Side-chain replacements in a minibinder against a bacterial cupin

The starting design was a 64-residue minibinder whose three helices lay against a bacterial cupin type-2 domain-containing protein. All structures and binding effects described here were computed, not measured.

Target sequence: MQNRNHQTKEEKLHSFMEKLKKLKQRDNQNVSSDCLVVHSNDAIWLDSSVTGNPSEIGVLVDIPTKTMEFYLQRIPAHSSTDLQRHVHESIHYVIEGEGYSEIGDQIVKWSTGDFVYTPPWIWHRHYNSGDTDVRMLLIENSRLLDALDANRRESLGMISFKEYFKNN

Starting binder: MTARERVDELLDKLDATPEQEEAWRAAFKRRYGVDPETDDPRKLQFFIYLGIEWIASGRLRPKR

Predicted complex (target, then binder):
Amino acid sequence: MQNRNHQTKEEKLHSFMEKLKKLKQRDNQNVSSDCLVVHSNDAIWLDSSVTGNPSEIGVLVDIPTKTMEFYLQRIPAHSSTDLQRHVHESIHYVIEGEGYSEIGDQIVKWSTGDFVYTPPWIWHRHYNSGDTDVRMLLIENSRLLDALDANRRESLGMISFKEYFKNN
Amino acid sequence: MTARERVDELLDKLDATPEQEEAWRAAFKRRYGVDPETDDPRKLQFFIYLGIEWIASGRLRPKR
Repeated sequence: MQNRNHQTKEEKLHSFMEKLKKLKQRDNQNVSSDCLVVHSNDAIWLDSSVTGNPSEIGVLVDIPTKTMEFYLQRIPAHSSTDLQRHVHESIHYVIEGEGYSEIGDQIVKWSTGDFVYTPPWIWHRHYNSGDTDVRMLLIENSRLLDALDANRRESLGMISFKEYFKNN
Repeated sequence: MTARERVDELLDKLDATPEQEEAWRAAFKRRYGVDPETDDPRKLQFFIYLGIEWIASGRLRPKR
């Protein structure tokens, strides 16, 4: 079957020159001010009735980042997240509190001001063993991986890494 | 709450068009290879997490 779309040399040159002109025009440094500040009080909180575990997720819906994603998270006293893995990597910055994480077969302790790294595709679970809330900022490259159609998240529910892999 | 009930709870928090819901369902099928009308609670949990990701990126809108 014959392809009926054909561009002449003149049409190809015109298209190329228009692209070059647009590149030069993109040299301006104008920035819209609409979304340069996002207020944490505007976060949309999703509790355990949605998440399926004691942790709660604060979604910052107005953040206009292209490659990074940000969440707020609250883990109540004596509770935890579920056991998850995902292709995107993440950092949990501990705003307030202390606890520990399973990251693969490692157990790492953390407290206020620490950065907890979750490598790509490694099973992990975060625990608050204390008597007050843990509050965290989640930073992840999930928007980049979503744009590449390369992300995936899995959960095994409320089971520890040690317990699950003892039986598998 | 069952995983199906939590899907319903999430849907109640959304101001989503039928087109947005269908896009979410289609993206889940494409990524996980199963229909979101499954009885598998683990797969339903994956569907919920994809929905949360879509809220965060603006592809689903929570109710005001």

The binder's first helix rested on target Ser49 and Val50. From the second, Arg31 formed a salt bridge with target Asp146, and Tyr32 hydrogen-bonded to the backbone of target Arg153. The third helix crossed the target's strands, with Ile48 and Ile52 covering a nonpolar patch at target Val50 and Leu46. Each candidate was made from the best design so far, called the template.

1. Isoleucine in place of Arg6 and histidine in place of Glu9 altered the first helix. Both old residues touched target Ser49, and Arg6 also met target Gly52 and hydrogen-bonded to the Val50 backbone. The modelled interface deteriorated greatly. No reliable pose emerged, although isoleucine's inability to make a side-chain hydrogen bond offered a possible reason.

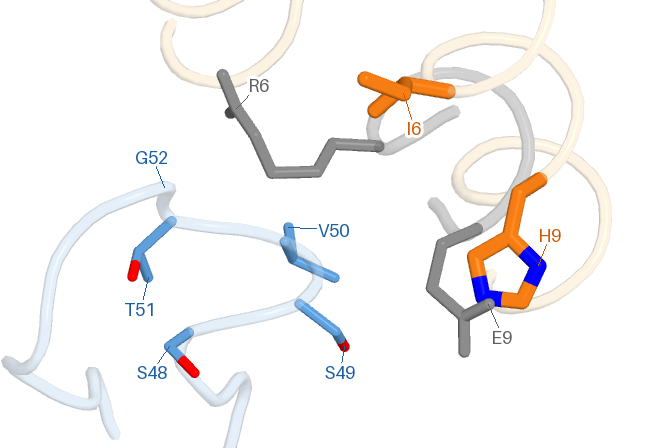
Isoleucine at 6 and histidine at 9, overlaid on the template's pose near target Ser49 and Val50, with old side chains gray, new ones orange and target residues blue. Dashes in these pictures mark polar contacts in a single prediction; the discussion ignores those that don't recur across predictions.

2. Tyrosine in place of Arg6 and lysine in place of Glu9 changed the same pair beside target Ser49. The predicted loss was large, and the binder's placement became uncertain. Tyrosine may have failed to reproduce arginine's backbone bond, but the charge reversal at 9 could also have mattered.

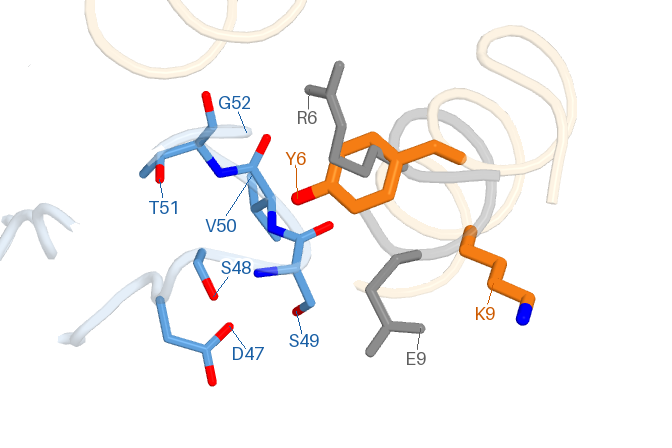
Tyrosine at 6 and lysine at 9, overlaid on the template's pose near target Ser49 and Gly52.

3. The third helix received glutamate in place of Arg42, which touched target Leu156, and alanine in place of Phe46, which lay against target Glu154 and Ser155. The modelled interface improved, and this candidate became the template. Glu42 sat near the like charge of target Glu154, and Ala46 only grazed target Arg153, neither an obvious benefit. However, binder Gln45 now reached target Ser155 and binder Tyr49 reached target Ile57, so removing bulk may have let the helix settle differently.

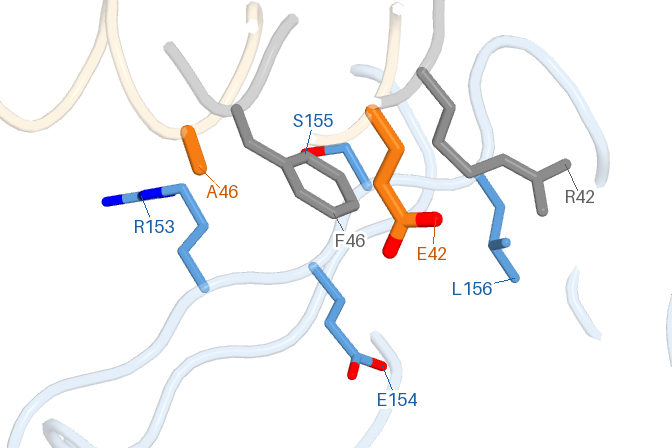
Glutamate at 42 and alanine at 46 beside target Arg153 to Leu156.

4. Histidine in place of Glu9, beside target Ser49, accompanied alanine in place of Ile52, which packed against target Leu46 and Tyr71. This candidate was less likely to bind, by the model. His9 kept the serine contact, whereas Ala52 scarcely reached the old partners, suggesting a cost in nonpolar packing.

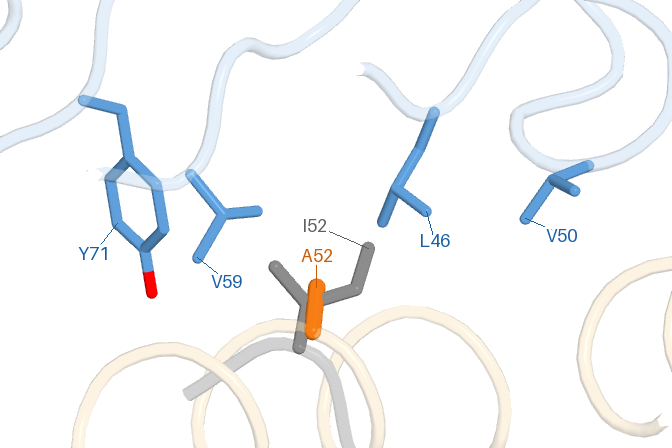
Alanine at 52 with target Leu46, Val59 and Tyr71.

5. Aspartate in place of Glu9 shortened a side chain touching target Ser49, while leucine in place of Glu42 removed a negative charge near target Glu154. A large predicted loss followed, with no dependable pose. Relieving the apparent repulsion was evidently not enough, and the cause remained unclear.

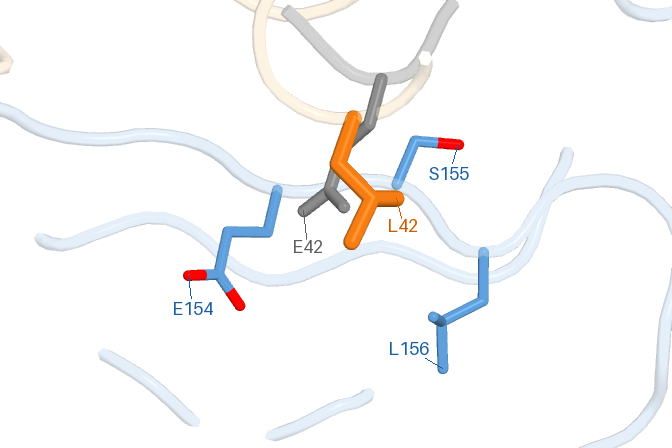
Leucine at 42 with target Glu154, Ser155 and Leu156.

6. Lysine went in place of Arg6, which bonded to the target Val50 backbone, and glutamine in place of Glu53, a third-helix residue near target Glu140 and Asp146. The modelled interface deteriorated sharply. Gln53 gained a hydrogen bond to the target Ser142 backbone, but Lys6 merely brushed target Ser49 and Gly52. Positive charge alone seemed a poor substitute for arginine's reach and broad hydrogen-bonding group.

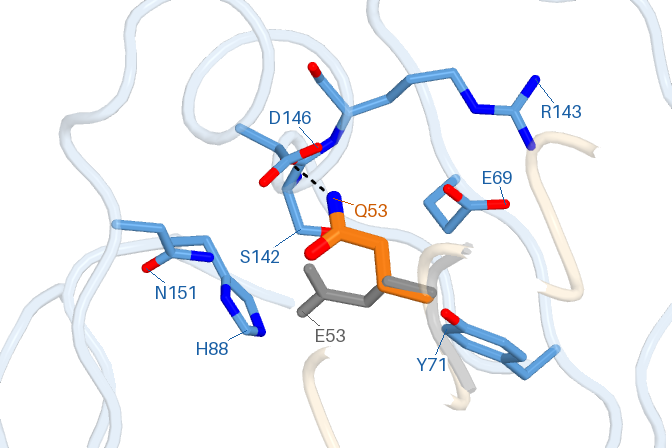
Glutamine at 53 with target Tyr71, Ser142 and Asp146.

7. This candidate carried methionine in place of Tyr49 and isoleucine in place of Glu53. The tyrosine had lain against target Thr51, Ile57 and Arg153, and the glutamate near target Glu140 and Asp146. Binding became much less likely, by the model, and the pose was unresolved. Losing the ring's packing, or putting a nonpolar group among acids, may have contributed.

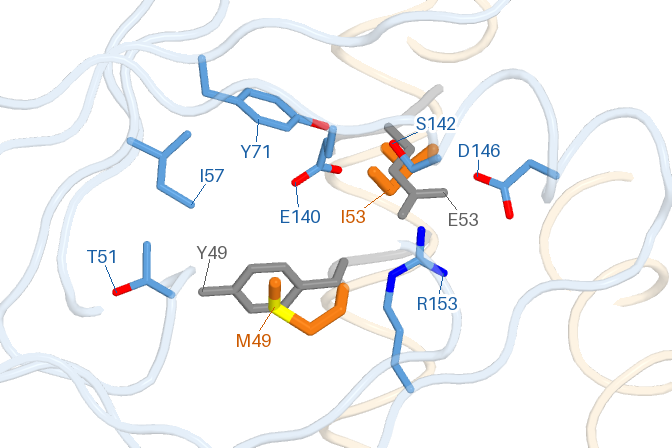
Methionine at 49 and isoleucine at 53 with target Ile57, Glu140 and Arg153.

8. Arginine in place of Glu9, next to target Ser49, was paired with aspartate in place of Tyr49, whose ring met target Thr51, Ile57 and Arg153. The result was a predicted loss. Arg9 still touched the serine, but Asp49 retained only target Arg153, probably being too short and polar to fill the ring's space.

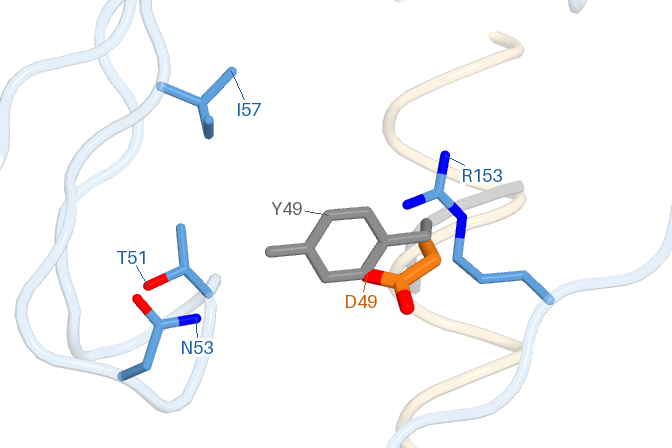
Aspartate at 49 with target Thr51, Ile57 and Arg153.

9. Arginine in place of Glu9 came with valine in place of Glu42, removing acids near target Ser49 and Glu154 respectively. The modelled interface deteriorated greatly. Arg9 kept its contact, Val42 only skimmed target Ser155 and Leu156, and binder Tyr49 and Ile52 lost their packing against target Ile57 and Tyr71. The third helix may therefore have shifted.

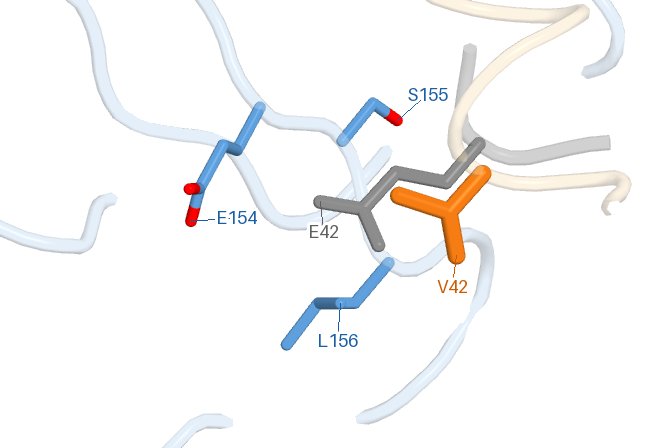
Valine at 42 with target Glu154, Ser155 and Leu156.

10. Tyrosine was put in place of both Arg31, which formed salt bridges with target Asp146 and Asp149, and Ala46, which grazed target Arg153. The predicted loss was large. Tyr31 hydrogen-bonded to target Asp149 but could not form salt bridges. Tyr46 lay against target Glu154 and Ser155, as phenylalanine had, and binder Tyr49 lost target Ile57. Both lost charge and restored bulk were plausible causes.

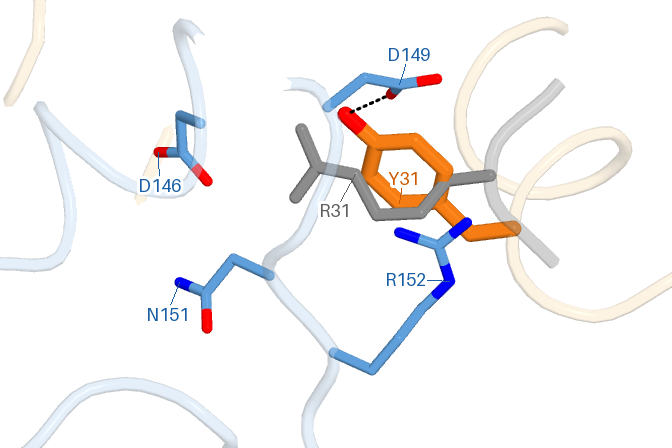
Tyrosine at 31 with target Asp146, Asp149 and Arg152.

11. Lysine in place of Arg6 and tyrosine in place of Glu9 changed neighbours of target Ser49, including the hydrogen-bond donor to target Val50. By the model, this candidate was far less likely to bind, and it had no trustworthy pose. Lysine's weak contact in candidate 6 suggested a reason, though tyrosine's share was unknown.

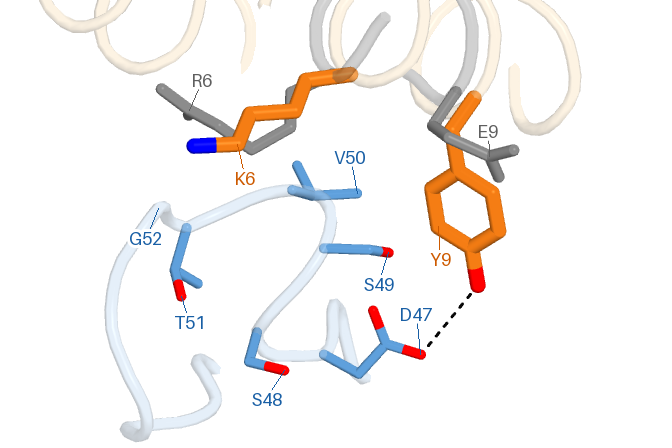
Lysine at 6 and tyrosine at 9 with target Ser49, Val50 and Gly52.

12. The second helix received isoleucine in place of Arg30 and glutamate in place of Arg31. Both arginines had paired with target Asp149, and Arg31 also with target Asp146. The modelled interface deteriorated severely. Ile30 made no stable contact and Glu31 sat near target Asp146, so attraction had probably given way to repulsion.

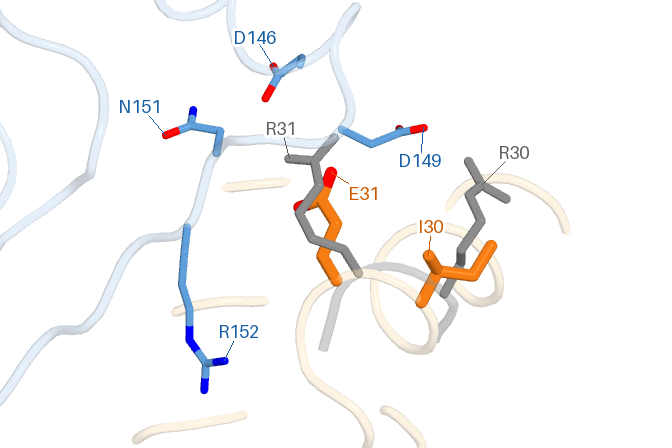
Isoleucine at 30 and glutamate at 31 with target Asp146 and Asp149.

13. Lysine in place of Arg6 and tyrosine in place of Leu10 altered residues that both rested on target Val50. There was a large predicted loss, and the binder could not be placed reliably. Lysine may have missed the backbone bond, and the larger ring may have crowded the valine.

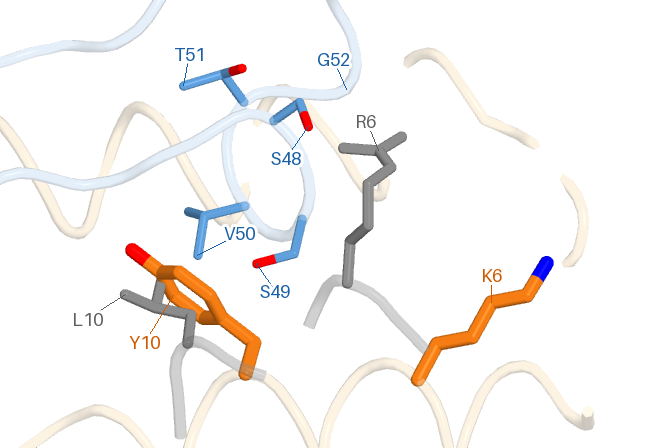
Lysine at 6 and tyrosine at 10, overlaid on the template's pose near target Ser49 and Val50.

14. Aspartate in place of Tyr49 was combined with alanine in place of Ile52. Together the old residues covered target Thr51, Ile57, Arg153, Leu46 and Tyr71. Binding was much less likely, by the model, with no settled pose. Each replacement had retained a pose in an earlier pairing, so shrinking both probably removed too much packing.

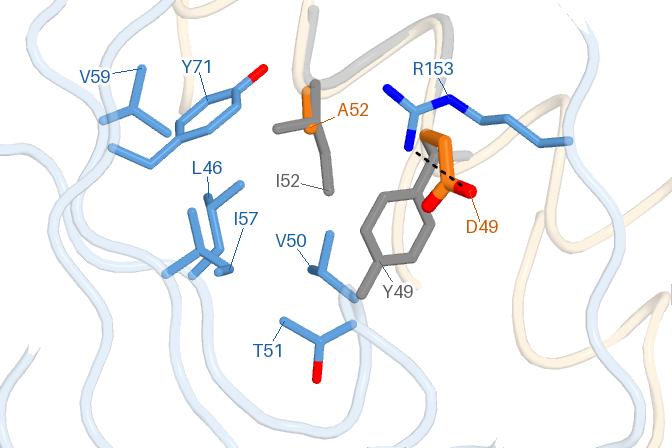
Aspartate at 49 and alanine at 52 with target Leu46, Ile57 and Tyr71.

15. Phenylalanine went in place of Met1, which touched target Ser49 from the start of the chain, and tryptophan in place of Lys13, which met target Val50 from the first helix. The modelled interface deteriorated greatly. Phe1 kept the serine contact, Trp13 lay against target Ile44 and Leu46, and binder Arg31 lost its packing against target Arg152. These contacts did not explain so large an effect.

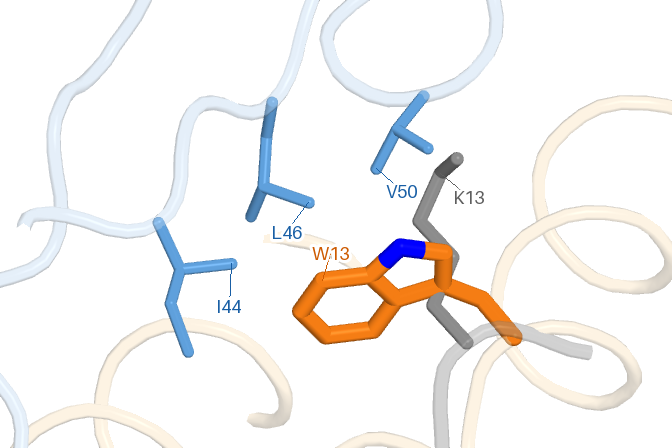
Tryptophan at 13 with target Ile44, Leu46 and Val50.

16. Asparagine in place of Gln45 and aspartate in place of Glu53 shortened each side chain by one carbon. Gln45 had bonded to the target Thr51 backbone and touched target Ser155, while Glu53 lay near target Glu140 and Asp146. A predicted gain made this candidate the template. Asp53 hydrogen-bonded to target Tyr71 and was clear of Asp146, though still near Glu140. Asn45 made little contact, but binder Arg6, Arg31 and Glu42 gained bonds to the target backbone at Thr51, Asp146 and Ser155 respectively. Less repulsion and a closer fit may have helped, though neither replacement was tested alone.

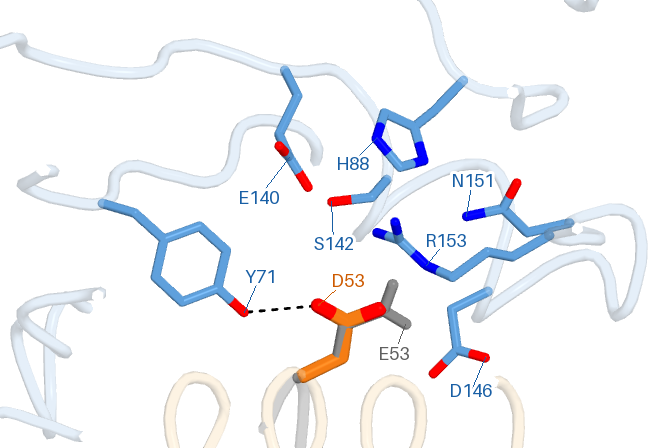
Aspartate at 53 with target Tyr71, Glu140 and Asp146.

17. Histidine was put in place of Arg30, the salt-bridge partner of target Asp149, and phenylalanine in place of Trp54, which hydrogen-bonded to target Asp146 from the third helix. The modelled interface deteriorated. His30 made a hydrogen bond instead of the salt bridge, and Phe54, lacking tryptophan's ring NH, had no lasting contact. Both changes plausibly loosened the hold on these acids.

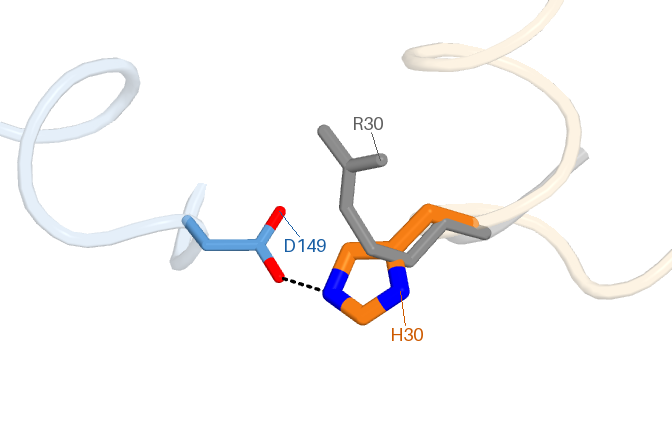
Histidine at 30 with target Asp149.

18. Glutamate in place of Arg31 reversed the charge facing target Asp146 and Asp149, and alanine in place of Asp53 removed the group bonded to target Tyr71. The outcome was a predicted loss. Glu31 bonded to the target backbone at Ala150 and Asn151 but lay near the like charge of Asp146, while Ala53 made only faint contact. The new bonds apparently did not repay those surrendered.

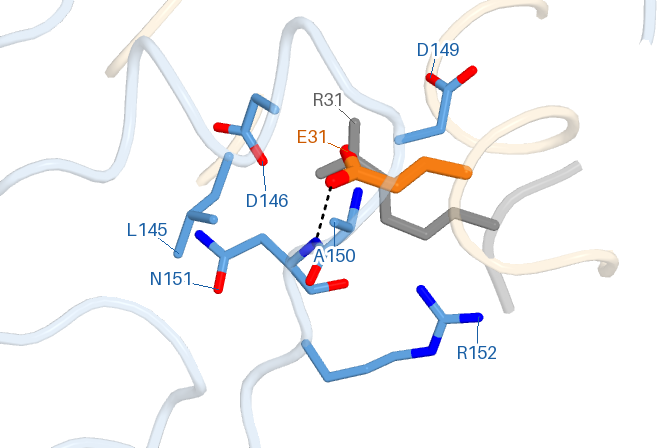
Glutamate at 31 with target Asp146, Asp149, Ala150 and Asn151.

The best design was candidate 16, carrying Glu42 and Ala46 from candidate 3 together with Asn45 and Asp53. Its interface was predicted with confidence, and by the model it was far more likely to bind than the starting design.

Final binder: MTARERVDELLDKLDATPEQEEAWRAAFKRRYGVDPETDDPEKLNAFIYLGIDWIASGRLRPKR

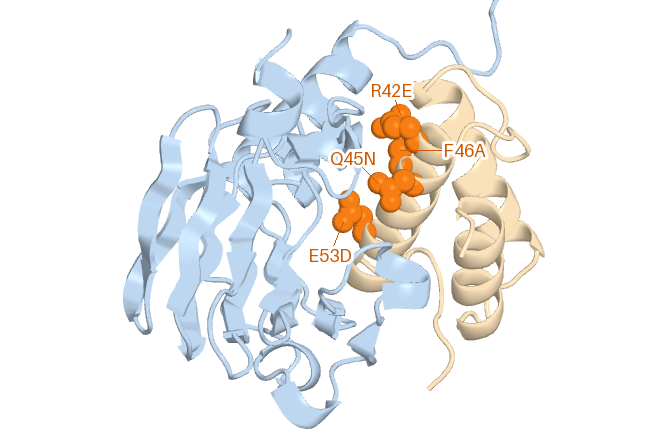
The final complex, with the target pale blue, the binder pale orange and side chains that differ from the start as orange spheres.

The predictions favored a binder with central packing flanked by polar contacts. At the centre, they preferred an aromatic Tyr49 against target Thr51, Ile57 and Arg153, and a bulky, nonpolar Ile52 against target Leu46 and Tyr71. On one flank, binder Leu10, Lys13 and Ile48 covered target Val50, while Arg6 bonded to the nearby target backbone. On the other, target Asp146 and Asp149 were best met by positive Arg30 and Arg31 and the hydrogen-bond donor Trp54. Along the third helix, the favored pairs were glutamate at 42 with a small residue at 46, and asparagine at 45 with a short acid at 53 bonded to target Tyr71.

The predictions disfavored candidates that replaced binder Arg6, even with lysine, shrank residues 49 or 52, removed positive charge at 30 or 31, made 42 nonpolar, or added large rings in and just before the first helix. Every candidate that changed Glu9 also lost ground. Because replacements always came in pairs, these preferences for individual positions remain inferences.